User: The target is small ribosomal subunit protein bS18 from Streptomyces, and the binder is an antibody Fv.

Target: MPRRQIPHKPLKSRPNPLDTAGITYIDYKDTDLLRKFISDRGKIRSRRVTRVSAQQQRQLATAIKNAREMALLPHGPR

Starting design: VH: EVTLKESGPALVKPTQTLTLTCTFSGFSLSTKGAVVGWIRQPPGKALEWLANIYYKDFKLYNPSLKNRLTISKDTSKNQVVLTMTNMDPVDTATYYCARIEDLYLTVWGQGTMVTVSS VL: DIQMTQSPSSLSASVGDRVTITCLASEDVYKEVAWYQQKPGKAPKLLIWAADNLESGVPSRFSGSGSGTDYTLTISSLQPEDFATYYCQQYRFSKSTFGGGTKVEIK

Here is the predicted structure of the unmutated complex.
Amino acid sequence: MPRRQIPHKPLKSRPNPLDTAGITYIDYKDTDLLRKFISDRGKIRSRRVTRVSAQQQRQLATAIKNAREMALLPHGPR
Amino acid sequence: EVTLKESGPALVKPTQTLTLTCTFSGFSLSTKGAVVGWIRQPPGKALEWLANIYYKDFKLYNPSLKNRLTISKDTSKNQVVLTMTNMDPVDTATYYCARIEDLYLTVWGQGTMVTVSS
Amino acid sequence: DIQMTQSPSSLSASVGDRVTITCLASEDVYKEVAWYQQKPGKAPKLLIWAADNLESGVPSRFSGSGSGTDYTLTISSLQPEDFATYYCQQYRFSKSTFGGGTKVEIK
């Protein structure tokens, strides 16, 4: 059964959180930032959830990998 | 066997700078992924994280204390040094260094008691 | 800052008792919780990492559980050597914080 689409009050879209924060460089050392984009199972969240650009998503993935290699984040799911 | 041992003064006067040395064996800070941290415990009170130093010389400080803390390492001597400026009687505590793996503290030193008093 | 509220602050128990210690985080810490045992005059010793993983060499009577904000350390059958103070720690956030401790005393 398809989910009924509820009529919206004026549509609002959640803006790109990196652009809103003025973040142009994704620093692998800023682990509090990186963790906002990591799921509770330790994987980077999908772009549907993160709402960042494809380029930013690749930059996040690289930064998370670098942070793990630097021992700033734990390695992935167990 | 991994061990760590803290050394430094037992007594410091208010406003003085505390310098503590952690000497460890059984691992090297040149090894990829190696991390050493400092934690303190005031008498009868909770543990408080102070600072970490990483194999790549990256450093992380407790934001509440960052202007007072400096951490450094001498990888060839297997030593990490913590400096804390402007000591106050509320800084009286046992100070521990520890090996960190995957962000938690796997091996602790025995600790050194530092009393800050006139 | 993430507060780790540990309860009880102390408890009295007999050898063989089941002991449960709770840690409540002020926000989700995503199972990045460790538990430590500290005996008087000694350094803390790691028991549990990632909420529910037993550290090598720690007796199987120790277990951890929890998710979100609620975490528990359980000792299934208390032994004489288990009388100590226990601490939780969250390491999810860059400023790591500890619980206030739970002293387990002999009844």

Where is the site?

Model: It combines helical residues Thr31, Asp32, Arg35, Glu69 and Met70 with loop residues Tyr28 to Asp30, Asp40 and Ala71 to His75. Every structure and binding outcome here comes from computation, not experiment. H: and L: mark the binder's heavy and light chains, target residues have no prefix, and numbering is sequential along each chain.

User: What does swapping H:phenylalanine 58 to isoleucine do?

Model: It is predicted to improve binding and becomes the working design. Phenylalanine touches Lys29 and Leu72; isoleucine adds Tyr28 and Met70, while H:Leu60 now meets Leu72. A compact, branched side chain seems to fit this largely hydrophobic patch better than a ring.

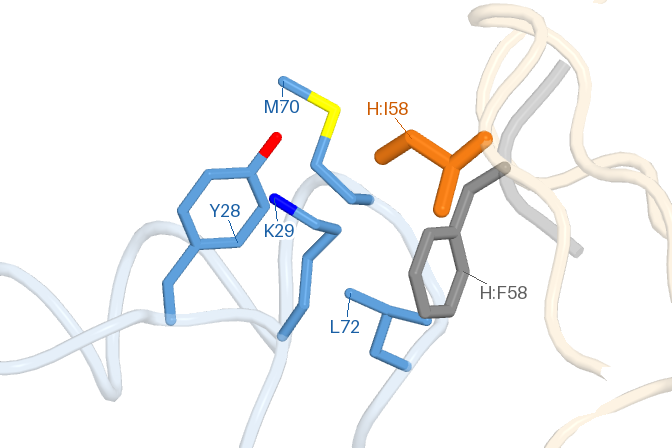
H:phenylalanine 58 to isoleucine beside Tyr28, Lys29, Met70 and Leu72, with the old side chain gray, the new orange and target residues blue. Each close-up shows one of several predicted models, with close polar atoms joined by dashes; the description keeps to bonds found in a majority of the models.

User: How about H:tyrosine 54 to alanine with L:arginine 92 to glutamine?

Model: Together they are predicted to impair binding severely, so neither stays. Beforehand, H:Tyr54 rests against Ala71 and Leu72, and L:Arg92 against Arg35. The variant has no reliable pose; lost packing at either position could be responsible.

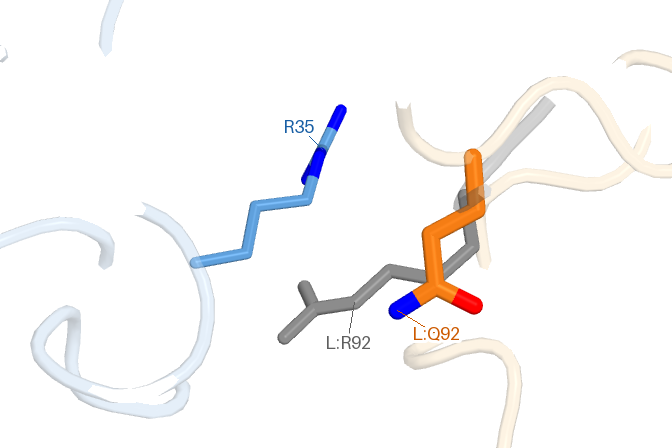
L:arginine 92 to glutamine near Arg35, overlaid on the earlier pose.

User: And H:tyrosine 54 to phenylalanine with L:phenylalanine 93 to tyrosine?

Model: A large impairment is predicted, and the pair is dropped. One hydroxyl leaves the ring beside Ala71 and Leu72, and another joins a ring that only grazes Asp32. With no dependable pose, contacts cannot explain the loss.

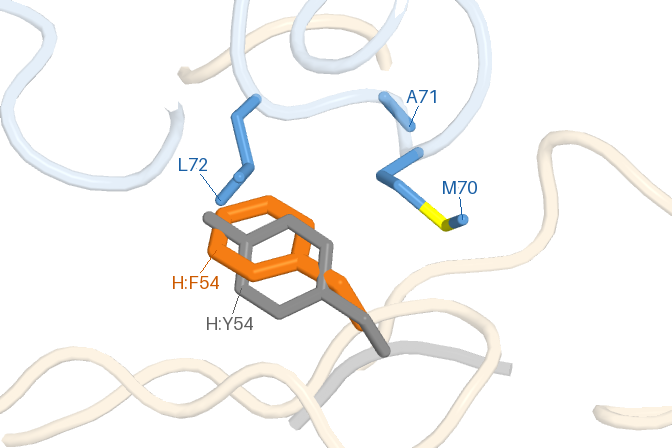
H:tyrosine 54 to phenylalanine near Met70, Ala71 and Leu72, overlaid on the earlier pose.

User: What about H:tyrosine 55 to tryptophan with L:arginine 92 to tyrosine?

Model: This trial is predicted to improve binding, and both swaps carry forward. H:Trp55 still lies against Met70 but lacks tyrosine's hydrogen bond to the Glu69 backbone. L:Tyr92 keeps the packing and backbone hydrogen bond with Arg35, and also bonds to that residue's backbone. Removing a positive charge beside Arg35 plausibly helps, though neither swap is isolated.

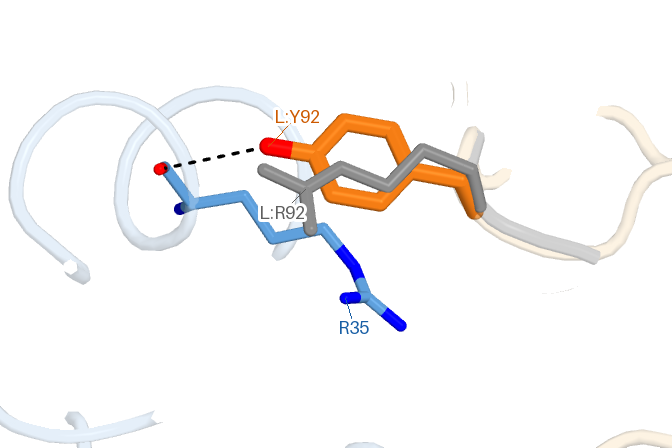
L:arginine 92 to tyrosine beside Arg35.

User: H:aspartate 102 to histidine with L:alanine 50 to aspartate?

Model: Predicted binding is about the same, so the working design stands. H:Asp102 touches Pro74 and L:Ala50 skims Arg78, while neither replacement holds a steady contact. Those contacts probably contribute little.

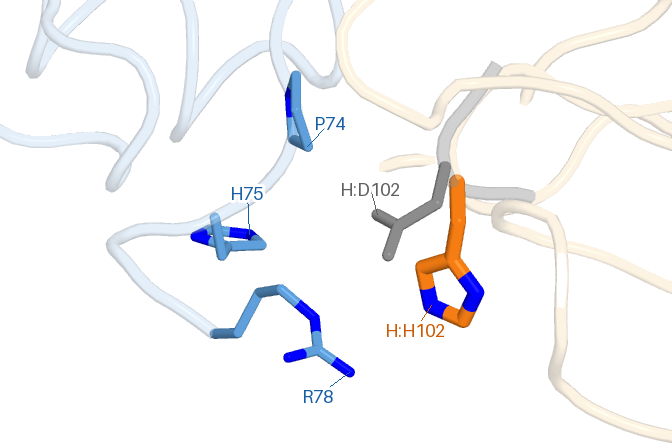
H:aspartate 102 to histidine near Pro74, His75 and Arg78.

User: What happens with L:serine 94 to glycine?

Model: It is predicted to impair binding sharply, so serine stays. Both residues bond to Asp32 through their backbone, but only serine adds a side-chain hydrogen bond. Losing that hydroxyl, perhaps along with loosening the loop, is the likely cost.

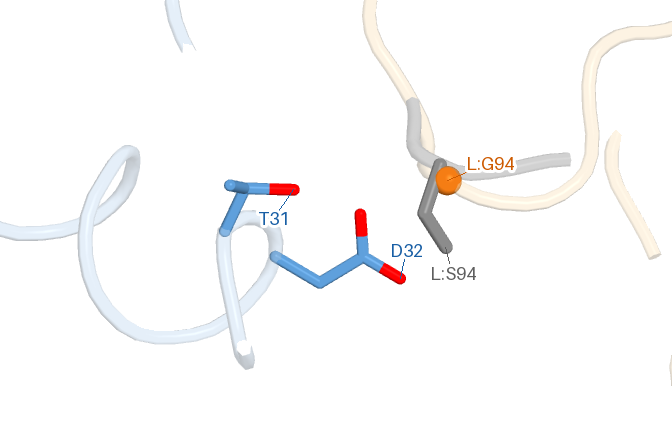
L:serine 94 to glycine beside Thr31 and Asp32.

User: And H:lysine 32 to glycine with L:tyrosine 92 to asparagine?

Model: Predicted binding is greatly impaired, and neither is kept. H:Lys32 only brushes Glu69, whereas L:Tyr92 packs and hydrogen bonds with Arg35. That makes the tyrosine the likelier loss, but the variant cannot be placed confidently.

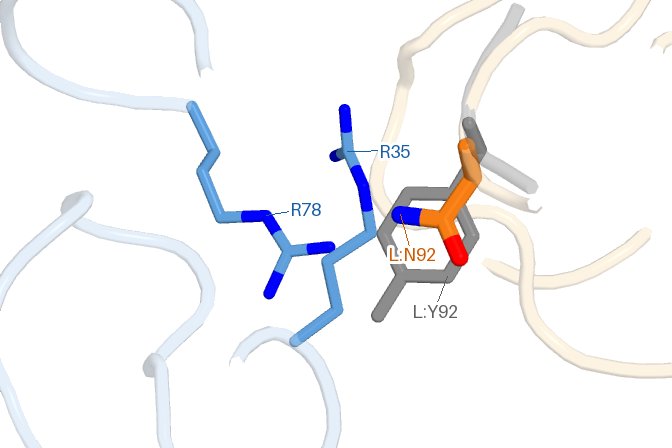
L:tyrosine 92 to asparagine near Arg35 and Arg78.

User: How about H:lysine 56 to methionine with L:tryptophan 49 to tyrosine?

Model: The prediction is essentially unchanged, and the pair is set aside. Old and new residues alike touch Met70 and Arg78, respectively, and H:Trp55 gains contact with Glu69. The lysine's charge appears dispensable.

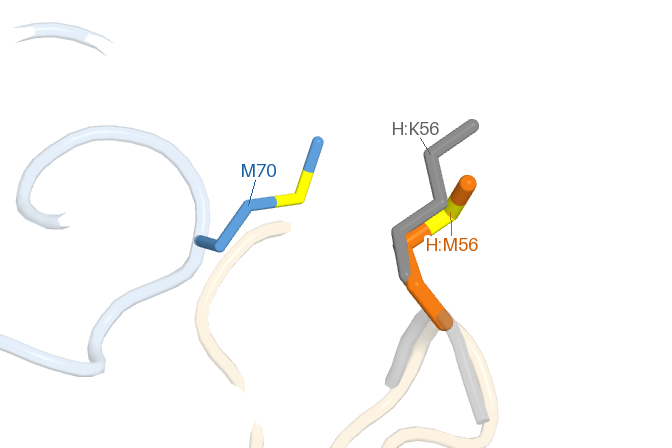
H:lysine 56 to methionine beside Met70.

User: H:tyrosine 54 to phenylalanine with L:tyrosine 92 to tryptophan?

Model: These are predicted to impair binding, so both tyrosines remain. H:Phe54 still meets Ala71 and Leu72. L:Trp92 stays against Arg35 and reaches Ile38, and L:Glu32 picks up Pro74, but the hydrogen bond to Arg35's backbone disappears. Either missing hydroxyl, or the bulkier ring, might outweigh the added packing.

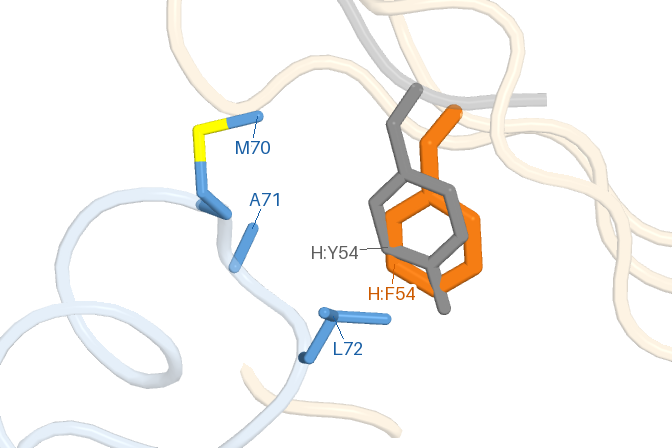
H:tyrosine 54 to phenylalanine beside Met70, Ala71 and Leu72.

User: What about H:tryptophan 55 to phenylalanine with H:leucine 60 to arginine?

Model: Binding is predicted to improve, and both join the working design. The smaller ring still covers Met70. H:Arg60 retains leucine's contact with Leu72 while its polar tip hydrogen bonds to Thr31 and the Lys29 backbone. H:Leu103 also gains Leu73. Either swap could supply the benefit.

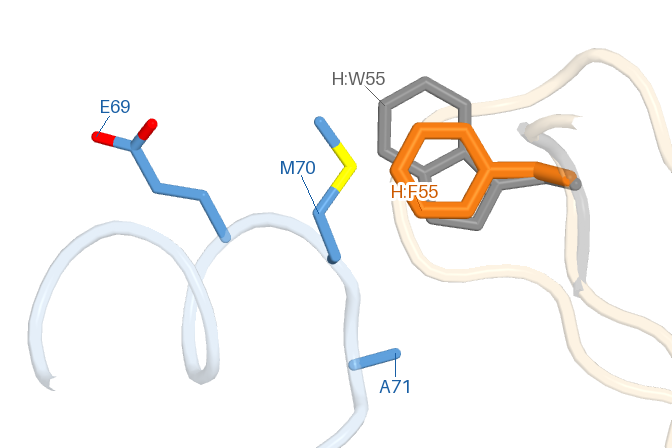
H:tryptophan 55 to phenylalanine near Glu69, Met70 and Ala71.

User: And H:isoleucine 58 to tryptophan?

Model: That is predicted to impair binding badly, so isoleucine stays. Tryptophan touches Lys29 and Leu72 but gives up Tyr28 and Met70. The binder shifts, and H:Leu103 leaves Leu73. The large ring probably cannot nestle where isoleucine does.

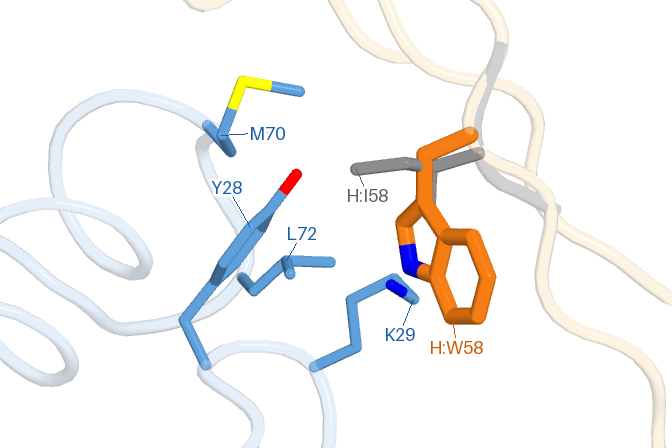
H:isoleucine 58 to tryptophan beside Tyr28, Lys29, Met70 and Leu72.

User: H:tyrosine 54 to proline with L:tyrosine 92 to serine?

Model: Heavily impaired binding is the prediction, and both are discarded. The rings facing Ala71, Leu72 and Arg35 are gone, and proline may distort its loop, although no trustworthy pose is available to check this.

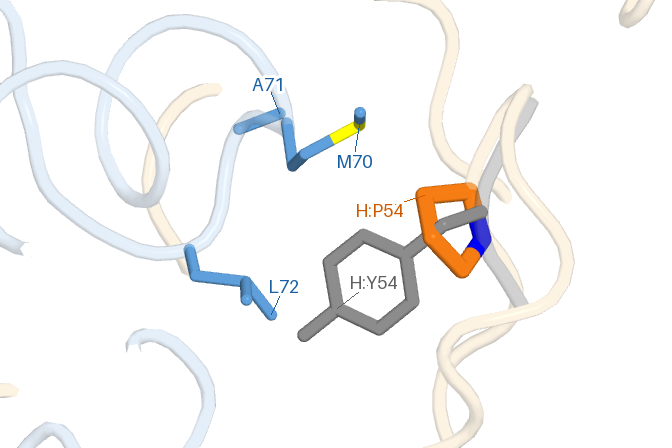
H:tyrosine 54 to proline near Met70, Ala71 and Leu72, overlaid on the earlier pose.

User: What does L:tyrosine 91 to aspartate do?

Model: It is predicted to impair binding and is not kept. Tyrosine hardly reaches Arg35, while aspartate's backbone bonds to it, and L:Glu32 and L:Tyr92 gain contacts there too. However, H:Leu103 loses Leu72 and Leu73, suggesting that the gains around Arg35 do not repay the lost hydrophobic packing.

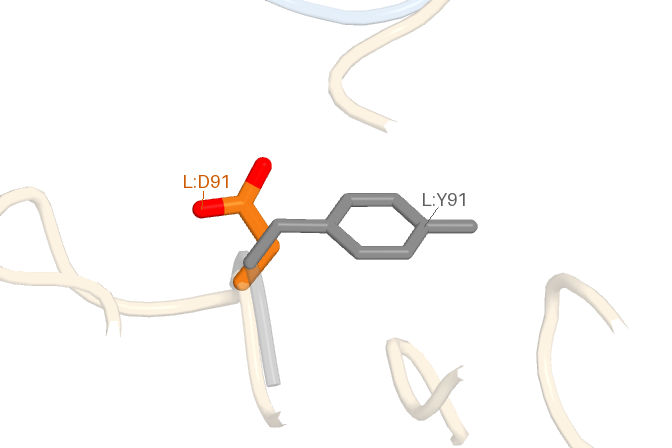
A close-up of L:tyrosine 91 to aspartate.

User: How about L:asparagine 53 to glutamine with L:phenylalanine 93 to histidine?

Model: The pair is predicted to impair binding greatly, leaving the working design as it is. L:Asn53 has no lasting target contact, and L:Phe93 merely grazes Asp32. The variant's pose is uncertain, and these contacts do not explain the drop.

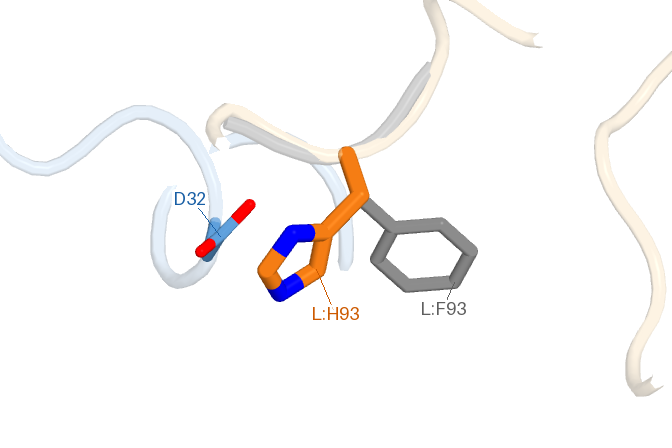
L:phenylalanine 93 to histidine near Asp32, overlaid on the earlier pose.

User: And H:arginine 60 to glutamine?

Model: Predicted binding holds roughly level, and arginine remains. Glutamine loses the bonds to Lys29 and Thr31 and scarcely reaches Leu72. Elsewhere, H:Leu103 loses Leu73 while L:Trp49 gains Arg78. Arginine's hydrogen bonds therefore seem inessential.

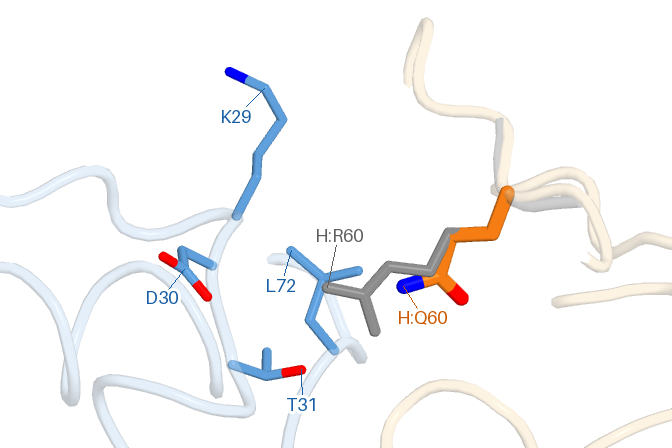
H:arginine 60 to glutamine near Lys29, Asp30, Thr31 and Leu72.

User: What about L:tyrosine 92 to glutamine?

Model: This swap is predicted to impair binding severely, so tyrosine stays. Glutamine keeps the backbone bond and packing with Arg35 and adds a hydrogen bond, while H:Leu103 loses Leu73. Tyrosine's flat ring may support the arginine better than a flexible amide does.

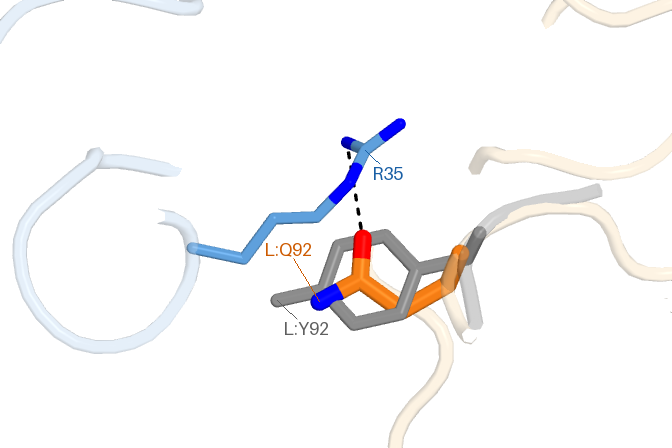
L:tyrosine 92 to glutamine beside Arg35.

User: H:tyrosine 54 to phenylalanine with L:tyrosine 92 to glutamine?

Model: Again a large impairment is predicted, and neither carries forward. H:Phe54 preserves the contacts with Ala71 and Leu72, and L:Gln92 engages Arg35 as in the previous trial. Glutamine alone already does heavy damage, so phenylalanine's share is unclear.

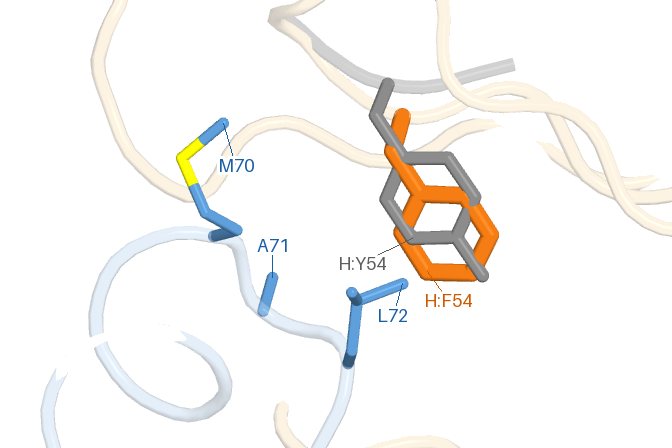
H:tyrosine 54 to phenylalanine beside Met70, Ala71 and Leu72.

User: What happens with H:leucine 103 to arginine?

Model: Binding is predicted to be strongly impaired, so leucine is retained. It spans Leu72, Leu73 and Pro74, whereas arginine keeps only Pro74 and brings positive charge near Arg35. H:Tyr54 also loses Ala71, and H:Asp102 loses Pro74. Repulsion and poorer hydrophobic packing probably combine.

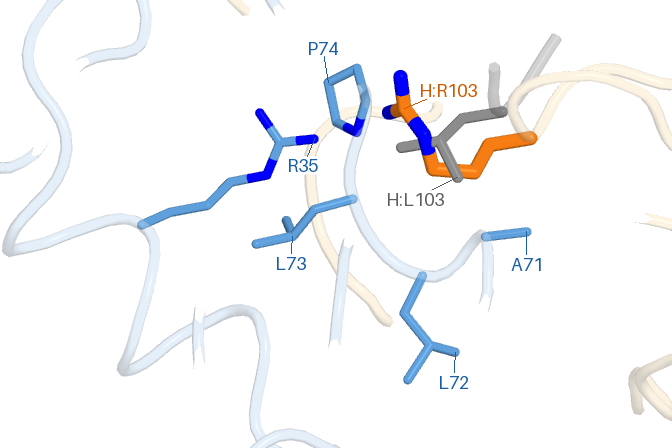
H:leucine 103 to arginine near Arg35, Ala71, Leu72, Leu73 and Pro74.

User: Which design ranks highest overall?

Model: The working design with H:Phe55, H:Ile58, H:Arg60 and L:Tyr92. It is predicted to bind far better than the start, with moderate confidence in its modelled interface.

Its sequence: VH: EVTLKESGPALVKPTQTLTLTCTFSGFSLSTKGAVVGWIRQPPGKALEWLANIYFKDIKRYNPSLKNRLTISKDTSKNQVVLTMTNMDPVDTATYYCARIEDLYLTVWGQGTMVTVSS VL: DIQMTQSPSSLSASVGDRVTITCLASEDVYKEVAWYQQKPGKAPKLLIWAADNLESGVPSRFSGSGSGTDYTLTISSLQPEDFATYYCQQYYFSKSTFGGGTKVEIK

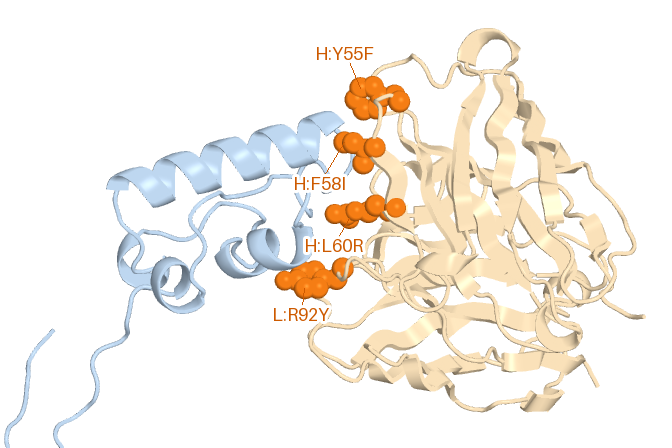
The whole final complex, with the target pale blue, the binder pale orange and side chains that differ from the start as orange spheres.

User: What does this target want from a binder?

Model: The predictions favor hydrophobic cover over Tyr28 and Met70 to Pro74, with branched side chains at H:Ile58 and H:Leu103. Rings at H:Tyr54 and H:Phe55 complete that cover, though neither position is varied alone. Around Asp32 and Arg35, they favor the hydroxyl of L:Ser94 and the ring of L:Tyr92, alongside an untested salt bridge from L:Glu32 to Arg35. H:Lys56, H:Arg60 and H:Asp102 appear more tolerant of change.

They disfavor bulky rings replacing H:Ile58, positive charge replacing H:Leu103, glycine replacing L:Ser94, aspartate replacing L:Tyr91 and smaller polar residues replacing L:Tyr92. Paired swaps also suggest caution at L:Phe93. Overall, the predictions favor preserving well-fitted packing over adding hydrogen bonds at its expense.